Scientist: The target is a DegV family protein from Bacillus, and the binder is a minibinder.
Target sequence: DERIRTAKSLYNDGMTLQDIHKTLVDEKRRPFHVFPKSLKGLYASGRVKGVQFLLGSLLSVNLILEVKGGELLLEKKVRKIQKCREYIKNELEKELPKVLHMFHANDKDGAEEWIADIRQAFPEMDFKLYPLPISFAVHAGEGTIAISY
Starting binder sequence: HPLSPESQRLLEEALDTLERLRRAQRREREEFLRRNGISEEDAPELASILDRMRAVARQPEISSAVRRIEAVLSQ

Modelled complex:
């Protein structure tokens, strides 16, 4: 009853349900890119929005995904993984962050290759590398790299 | 005007779901920070990033609860 009154009060004060949702989840905005290595887990779980992937022929591409509003959205499809690395370098040129937070799904060596590649283009950038949280990794799949700054 | 008993129950269930998800999010964030020995300097940035990852991971549950709330409040 008190929770119902609280929800109605927030709604009547002009706060939308999306605003309530964001308050409960995350209020800060920063670029958040996801580069899955395998597409099976993400499609089986239904976590990817804005894609028309239903058949195996489309699973031969590399995806560049963005985290926005609690959703994982398709930003770009590319044929080669190197294009994913070019994509991130172009985004970093726009922002020039001092610290890049990187997450890997049980693929630290792969993540170190990403870091080495990015460091050549941005030698002053600091890198912090972590394992991908288990709740996200079970859907994203082994080998996934996530980057936020 | 007042909500019907059924609408009131549905709203309470949806709000309980969101609160449960929020509590689980905090526990998972705290566990991640502890397991990785993360400095206090990095913790605020990582808290935001981790919360966004969990929201994506639980998006079906969150979206379902939000839609139920919207349905009740639009009546």
């Amino acid at each position: 009853d008190e929770r119902i009154r609280t929800a109605k009060s927030l709604y009547n004060d002009g706060m939308t349900l999306q605003d309530i949702h964001k308050t409960l989840v995350d209020e800060k905005r920063r670029p958040f890119h996801v580069f899955p290595k395998s597409l099976k887990g993400l499609y089986a779980s239904g976590r990817v929005k804005g894609v028309q992937f239903l058949l195996g022929s489309l699973l031969s591409v590399n995806l560049i995904l963005e985290v926005k509003g609690g959703e994982l959205l398709l930003e770009k499809k590319v044929r080669k993984i190197q294009k994913c690395r070019e994509y991130i370098k172009n985004e970093l040129e726009k922002e020039l962050p001092k610290v890049l937070h990187m997450f890997h799904a049980n693929d630290k060596d792969g993540a170190e290759e990403w870091i080495a590649d990015i460091r050549q283009a941005f030698p002053e950038m600091d890198f912090k590398l972590y394992p991908l949280p288990i709740s996200f990794a079970v859907h994203a799949g082994e080998g996934t790299i996530a980057i936020s700054y | 005007h007042p909500l019907s008993p059924e609408s009131q129950r549905l709203l309470e269930e949806a709000l309980d779901t969101l609160e449960r998800l929020r509590r689980a999010q905090r526990r998972e964030r705290e566990e991640f920070l502890r397991r990785n020995g993360i400095s206090e300097e990095d913790a605020p940035e990582l808290a935001s990033i981790l919360d966004r990852m969990r929201a994506v991971a639980r998006q079906p549950e969150i979206s379902s609860a939000v839609r139920r709330i919207e349905a009740v409040l639009s009546q």
Structures and binding changes alike are computed, from a model that scores predicted interfaces; nothing here is measured. Take the first mutant, Q8M with A57E and I62H. Would that be considered an affinity-maturing change?

Colleague: No, it is predicted to erode affinity, so the baseline stays as it is. All three positions are helical. M8 trades the target's I4 for K8, and H62 gives up H21 for a marginal touch on V25. E57 keeps the backbone H-bond to R47 and adds one to S135, yet the mutant still falls. One likely factor is that histidine is more polar than the isoleucine it replaces, but the three substitutions can't be separated.

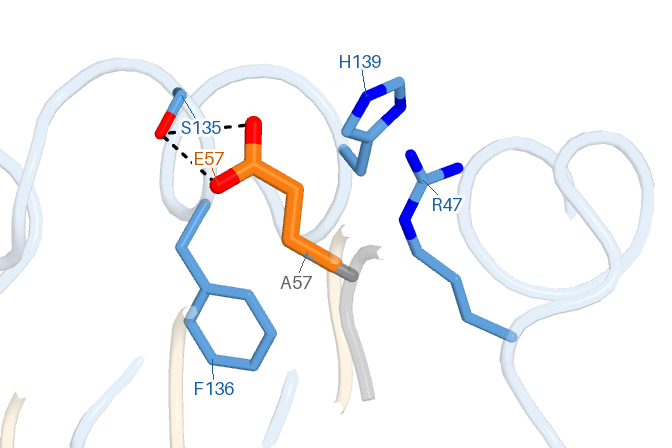
Close-up of A57E, with the old side chain gray, the new one orange and the target's R47, S135, F136 and H139 blue. Each close-up shows one of several predicted models, with close polar atoms joined by dashes; only those that persist from model to model count as bonds in the text.

Scientist: Next, H1D, L18W and L46E together. Is this mutant worse at binding the target than the baseline?

Colleague: Yes, it is predicted to be far worse, and the baseline is kept. The model can't settle on a pose, so there are no new contacts to read. In the baseline, L18 lies against the target's L24, L46 sits against F103 and Y130, and the backbone of H1 bonds to K8. My inference is that L46E hurts, since it puts a negative charge where a greasy side chain met two aromatic rings.

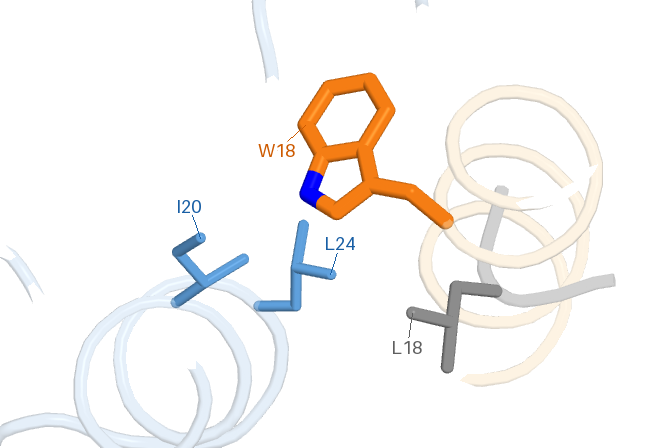
Close-up of L18W, laid onto the earlier design's pose, with the target's I20 and L24.

Scientist: Now L15F, E19D and R52Q. Does this give the binder better affinity for the target than the baseline has?

Colleague: Yes, better affinity is predicted, and all three substitutions carry forward. L15 touched only the target's R3; F15 also reaches I4 and A7, and its backbone bonds to R3. D19 forms a salt bridge with R3, where E19 had no steady contact. Q52 keeps F32 and V67 but loses D26 and the H-bonds R52 made to the backbone of R30 and V67. The gains around R3 probably outweigh that loss: a larger nonpolar side chain and a new pair of opposite charges.

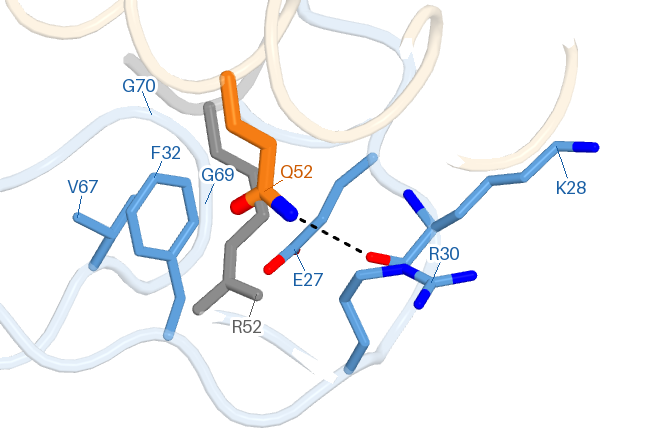
Close-up of R52Q, with the target's E27, K28, R30, F32, V67, G69 and G70.

Scientist: On that new baseline, L50M, M53W and R67L. Does the mutant leave the binder's affinity intact?

Colleague: No, affinity is predicted to drop a long way, and the substitutions are discarded. Again no pose can be trusted. Before the change, M53 sits among the target's F32, F103, L132 and P133, L50 touches P133, and R67 has no steady partner. Tryptophan is much bulkier than methionine, so it may not fit that cluster, though its companions could share the blame.

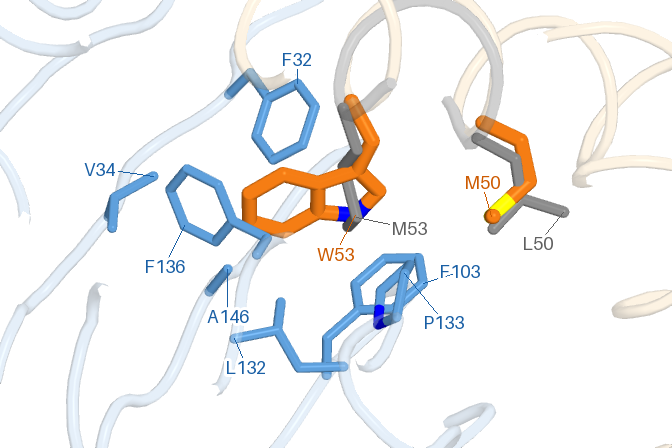
Close-up of M53W and L50M, with the target's F32, V34, F103, L132, P133, F136 and A146.

Scientist: M53W again, this time with S48E and V66M. Should it be considered a gain-of-binding variant?

Colleague: No, it is predicted to lose binding, by a large margin, and the baseline stands. Here the contacts look respectable. E48 forms salt bridges with the target's K28 and R30, M66 keeps V66's neighbors L17 and H21, and W53 gains V34, F136 and A146 while losing F103. Nearby, L46 loses H101 and L50 loses P133. Those losses seem too modest to explain the size of the drop.

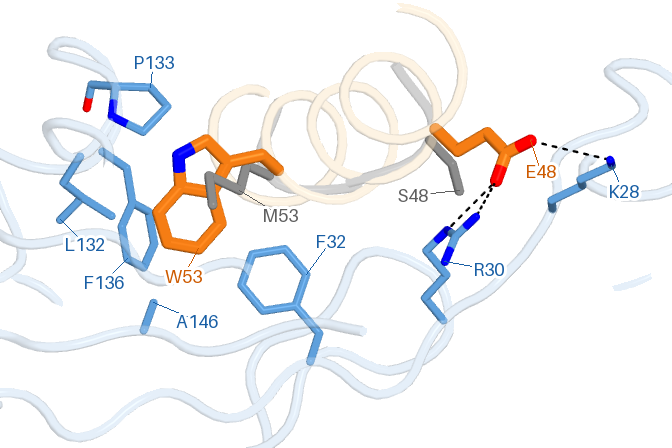
Close-up of M53W and S48E, with the target's K28, R30, F32, L132, P133, F136 and A146.

Scientist: Let me know whether F15V, F32A, I38M and R67K together tend to improve or spoil binding to the target.

Colleague: They are predicted to spoil it badly, and none is kept. The mutant has no dependable pose. In the baseline, F15 covers the target's R3, I4 and A7, F32 rests on P133, and I38, in the loop between the helices, rests on Y130. Two large aromatic side chains shrink at once, which probably strips away nonpolar contact, but with four substitutions made together, there is no telling which matters most.

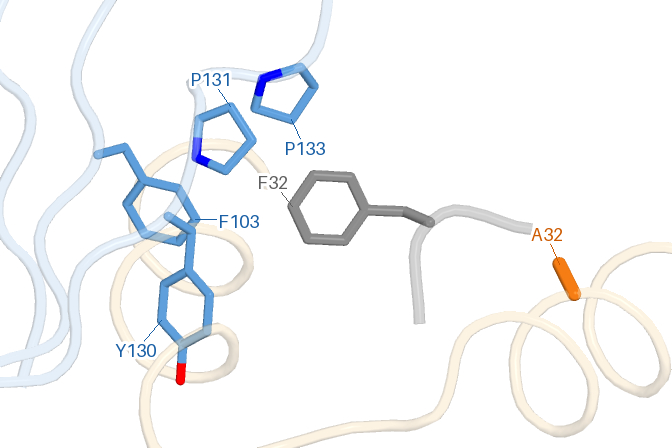
Close-up of F32A, laid onto the earlier design's pose, with the target's F103, Y130, P131 and P133.

Scientist: L46M, Q59S and V66F. Would that be an affinity-maturing change?

Colleague: Yes, it is predicted to mature affinity, and the three substitutions join the baseline. M46 keeps the target's H101 and Y130 and adds F103. F66 keeps L17 and H21 and adds I20, while position 59 stays marginal. The binder shifts a little, so F15 swaps I4 for Y11. A plausible reason is that phenylalanine offers more nonpolar surface than valine beside L17 and I20.

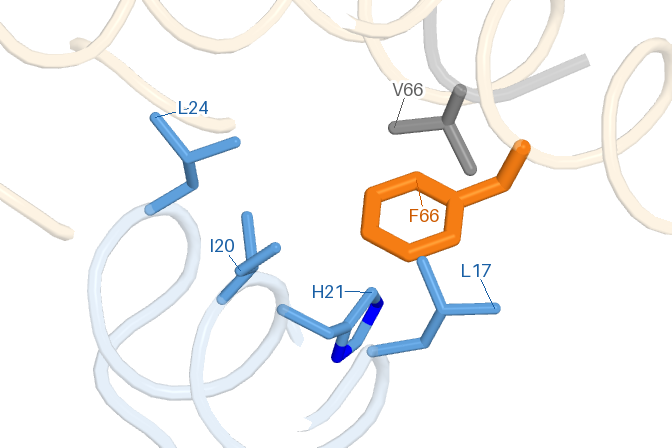
Close-up of V66F, with the target's L17, I20, H21 and L24.

Scientist: Then R22I, S48R and V56Y. Is this mutant worse than the baseline?

Colleague: Yes, far worse by prediction, so the baseline is unchanged. R22 had an H-bond to the target's Y11, a salt bridge with D13 and contact with L24; I22 meets only I4. R48 loses the H-bond S48 made to D26. Y56 gains R47 and H139 but leaves V67 and G70. Tyrosine is larger and more polar than valine, so it may suit that spot poorly, though the whole pose also moves.

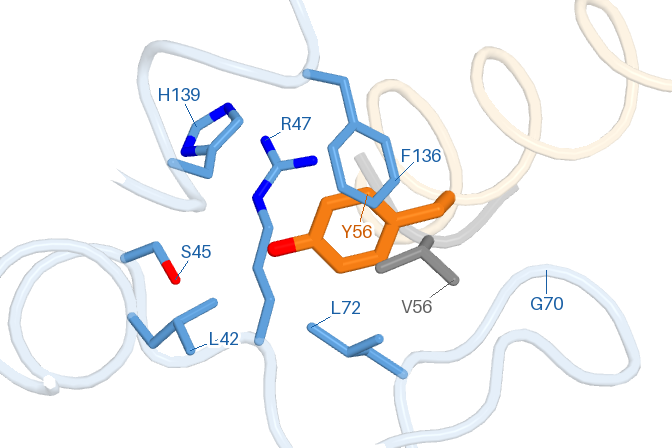
Close-up of V56Y, with the target's L42, S45, R47, G70, L72, F136 and H139.

Scientist: D19W, D51H and V72W. Does this give better affinity than the baseline has?

Colleague: No, much poorer affinity is predicted, and the baseline holds. The model finds no reliable pose. D19 had been bonding to the target's Y11, the backbone of V72 to R3, and D51 sat near D26, a like charge. Losing D51 should ease repulsion, so the trouble more likely lies with the two bulky tryptophans, one of which also removes D19's charge.

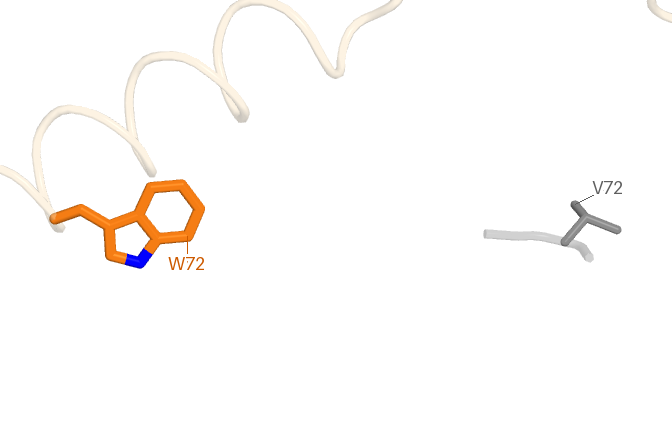
Close-up of V72W, laid onto the earlier design's pose, with no target residue close enough to be drawn.

Scientist: What about L21W, R54S and P60Y? Is affinity left intact?

Colleague: No, affinity is predicted to drop, and none of the three is kept. W21 does find the target's V25, but Y60 loses the contact P60 had with R47, and S54 reaches nothing. The binder shifts, and F15 exchanges Y11 for R3. Less contact at 60 may contribute, but the shift blurs any single cause.

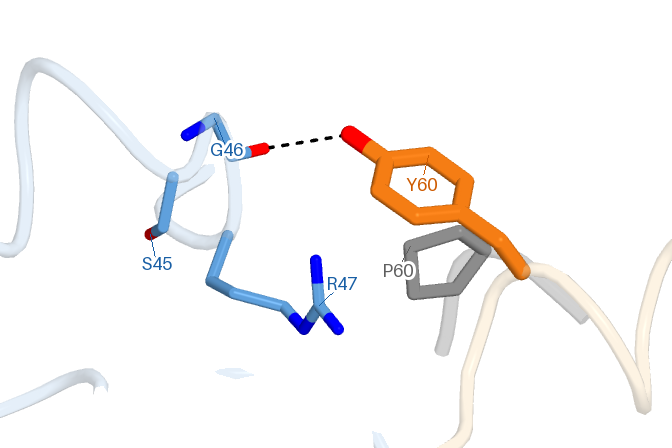
Close-up of P60Y, with the target's S45, G46 and R47.

Scientist: E12K, F32D, E45L and L73G. Should this count as a gain-of-binding variant?

Colleague: No, a large loss of binding is predicted, and the baseline remains. No credible pose emerges. E45 had a salt bridge with the target's R30 and an H-bond to H101, F32 sat among F103, Y130 and P133, and L73 touched R3 and A7. The mutant gives up a charge pair and puts a charged aspartate in a nonpolar, aromatic setting; either could plausibly be costly.

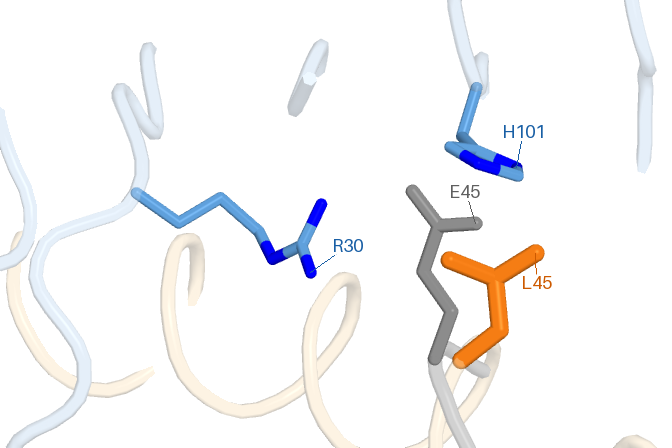
Close-up of E45L, laid onto the earlier design's pose, with the target's R30 and H101.

Scientist: Do F15M, E28Y and L50T tend to improve or spoil binding?

Colleague: They are predicted to spoil it, heavily, and the baseline is kept. F15 touched the target's Y11, L17 and I20; M15 touches only L10. Y28 moves from S135 to P133, and T50 loses a slight touch on P133. D19 also loses its H-bond to Y11. Swapping an aromatic ring for a slimmer chain at 15 probably weakens that patch, though the other two changes came with it.

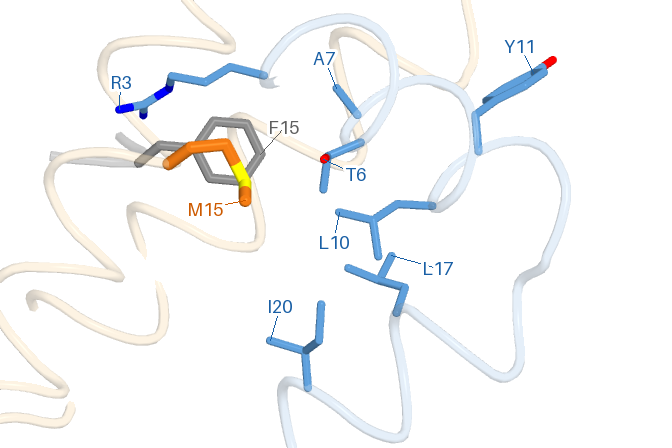
Close-up of F15M, with the target's R3, T6, A7, L10, Y11, L17 and I20.

Scientist: L3K, R22Y, E45I and A55G. An affinity-maturing change?

Colleague: No, it is predicted to erode affinity, and nothing carries forward. I45 still touches the target's R30 but loses the salt bridge and the H-bond to H101. Y22 leaves Y11, D13 and L24 for I4, K3 loses R3 and T6, and G55 gives up V25. The lost charge pair at 45 is a reasonable suspect, one among several.

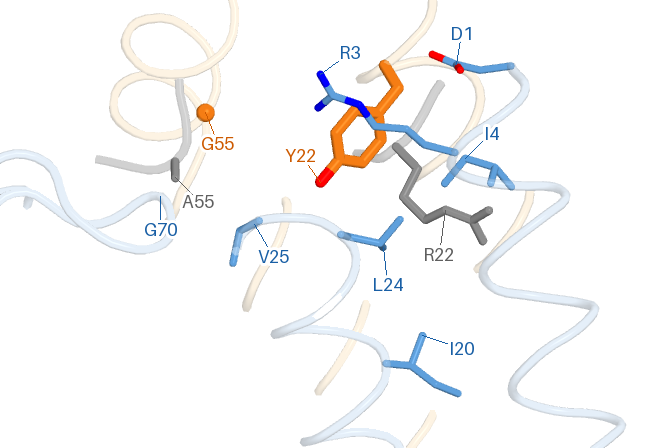
Close-up of R22Y and A55G, with the target's D1, R3, I4, I20, L24, V25 and G70.

Scientist: R22M, D51H, R54L and S63R. Is this mutant worse than the baseline?

Colleague: No, it is predicted to be better, and all four substitutions carry forward. M22 gives up the partners Y11 and D13 but keeps the target's L24. H51 bonds to the backbone of L24, L54 reaches P133, and R63 forms a salt bridge with E71 and an H-bond to the backbone of G46. E12 and D16, both unchanged, now pair with K8. The added opposite-charge pairs probably help, but no one substitution can claim the gain.

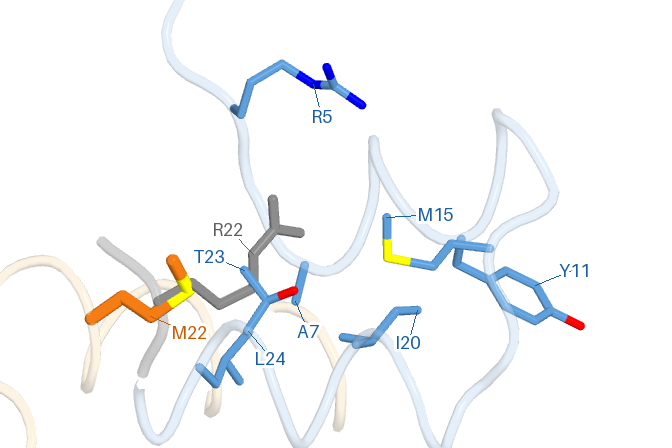
Close-up of R22M, with the target's R5, A7, Y11, M15, I20, T23 and L24.

Scientist: On that baseline, F15Y, A57E and E61Q. Better affinity?

Colleague: No, poorer affinity is predicted, so the baseline stays. Y15 keeps F15's neighbors, the target's A7, K8 and Y11. E57 gains a salt bridge with R47 just as Q61 loses one, so that trade looks roughly even. Elsewhere L54 loses P133 and L73 loses Y11. Tyrosine's added polarity may cost something at 15, but the contacts don't settle it.

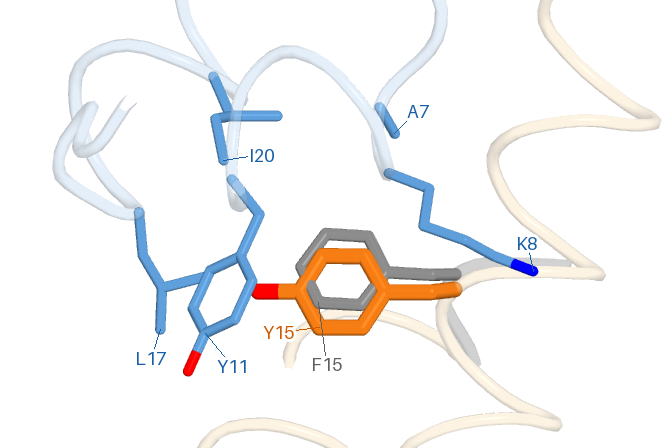
Close-up of F15Y, with the target's A7, K8, Y11, L17 and I20.

Scientist: And L11I, R26L, I38S and I49N? Does affinity stay intact?

Colleague: No, it is predicted to drop, and the baseline is retained. N49 gains H-bonds to the target's H101 and S148 and keeps F32 and F103, but loses R30. S38 loses Y130, and D19 loses T6 and the backbone of A7. Two nonpolar side chains become polar beside aromatic residues, which likely costs more than the new H-bonds return.

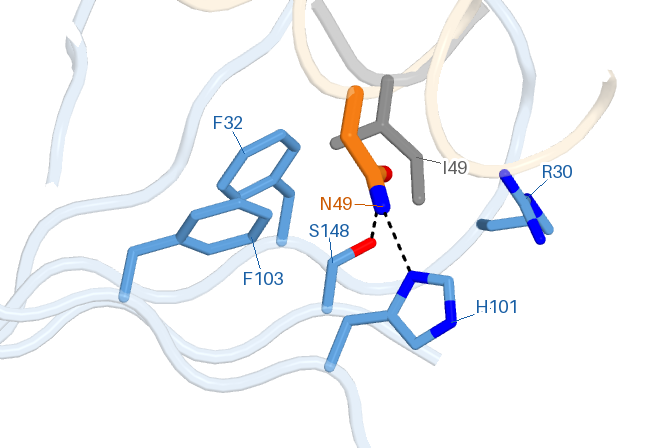
Close-up of I49N, with the target's R30, F32, H101, F103 and S148.

Scientist: So which design stands at the end?

Colleague: The R22M, D51H, R54L, S63R mutant, which also carries L15F, E19D, R52Q, L46M, Q59S and V66F. It is predicted to bind far better than the starting design, though whether it really binds is unknown.
Best design sequence: HPLSPESQRLLEEAFDTLDRLMRAQRREREEFLRRNGISEEDAPEMASILHQMLAVARSPEIRSAFRRIEAVLSQ

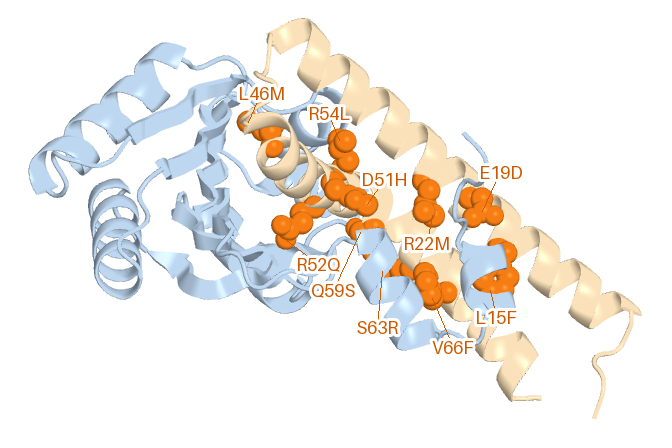
The whole final complex, with the target pale blue, the binder pale orange and the side chains that differ from the start as orange spheres.

Scientist: What does this target want from a binder?

Colleague: The predictions favor nonpolar side chains of the right size at the center. F32, I38, M46, I49 and M53 gather around the target's F32, F103, Y130 and P133. Charge at 32 or 46, or polarity at 38 and 49, appears only in losing mutants, as does tryptophan at 53, tried twice.

At the other end, phenylalanine is favored at 15 and 66, near Y11, I20 and H21. Valine, methionine and tyrosine at 15 all came in weaker mutants. At 22, methionine keeps L24, while isoleucine and tyrosine lose it.

Around the edge, match charges: E45 with R30, D42 with K128, E12 and D16 with K8, E61 with R47, R63 with E71. Keep 56 and 57 small, as V56 and A57 are.

Avoid adding bulk on faith: every mutant containing a new tryptophan is predicted to be weaker. And a new H-bond or salt bridge doesn't guarantee a gain. Because substitutions always came in groups, treat each of these as a lean, not a proof.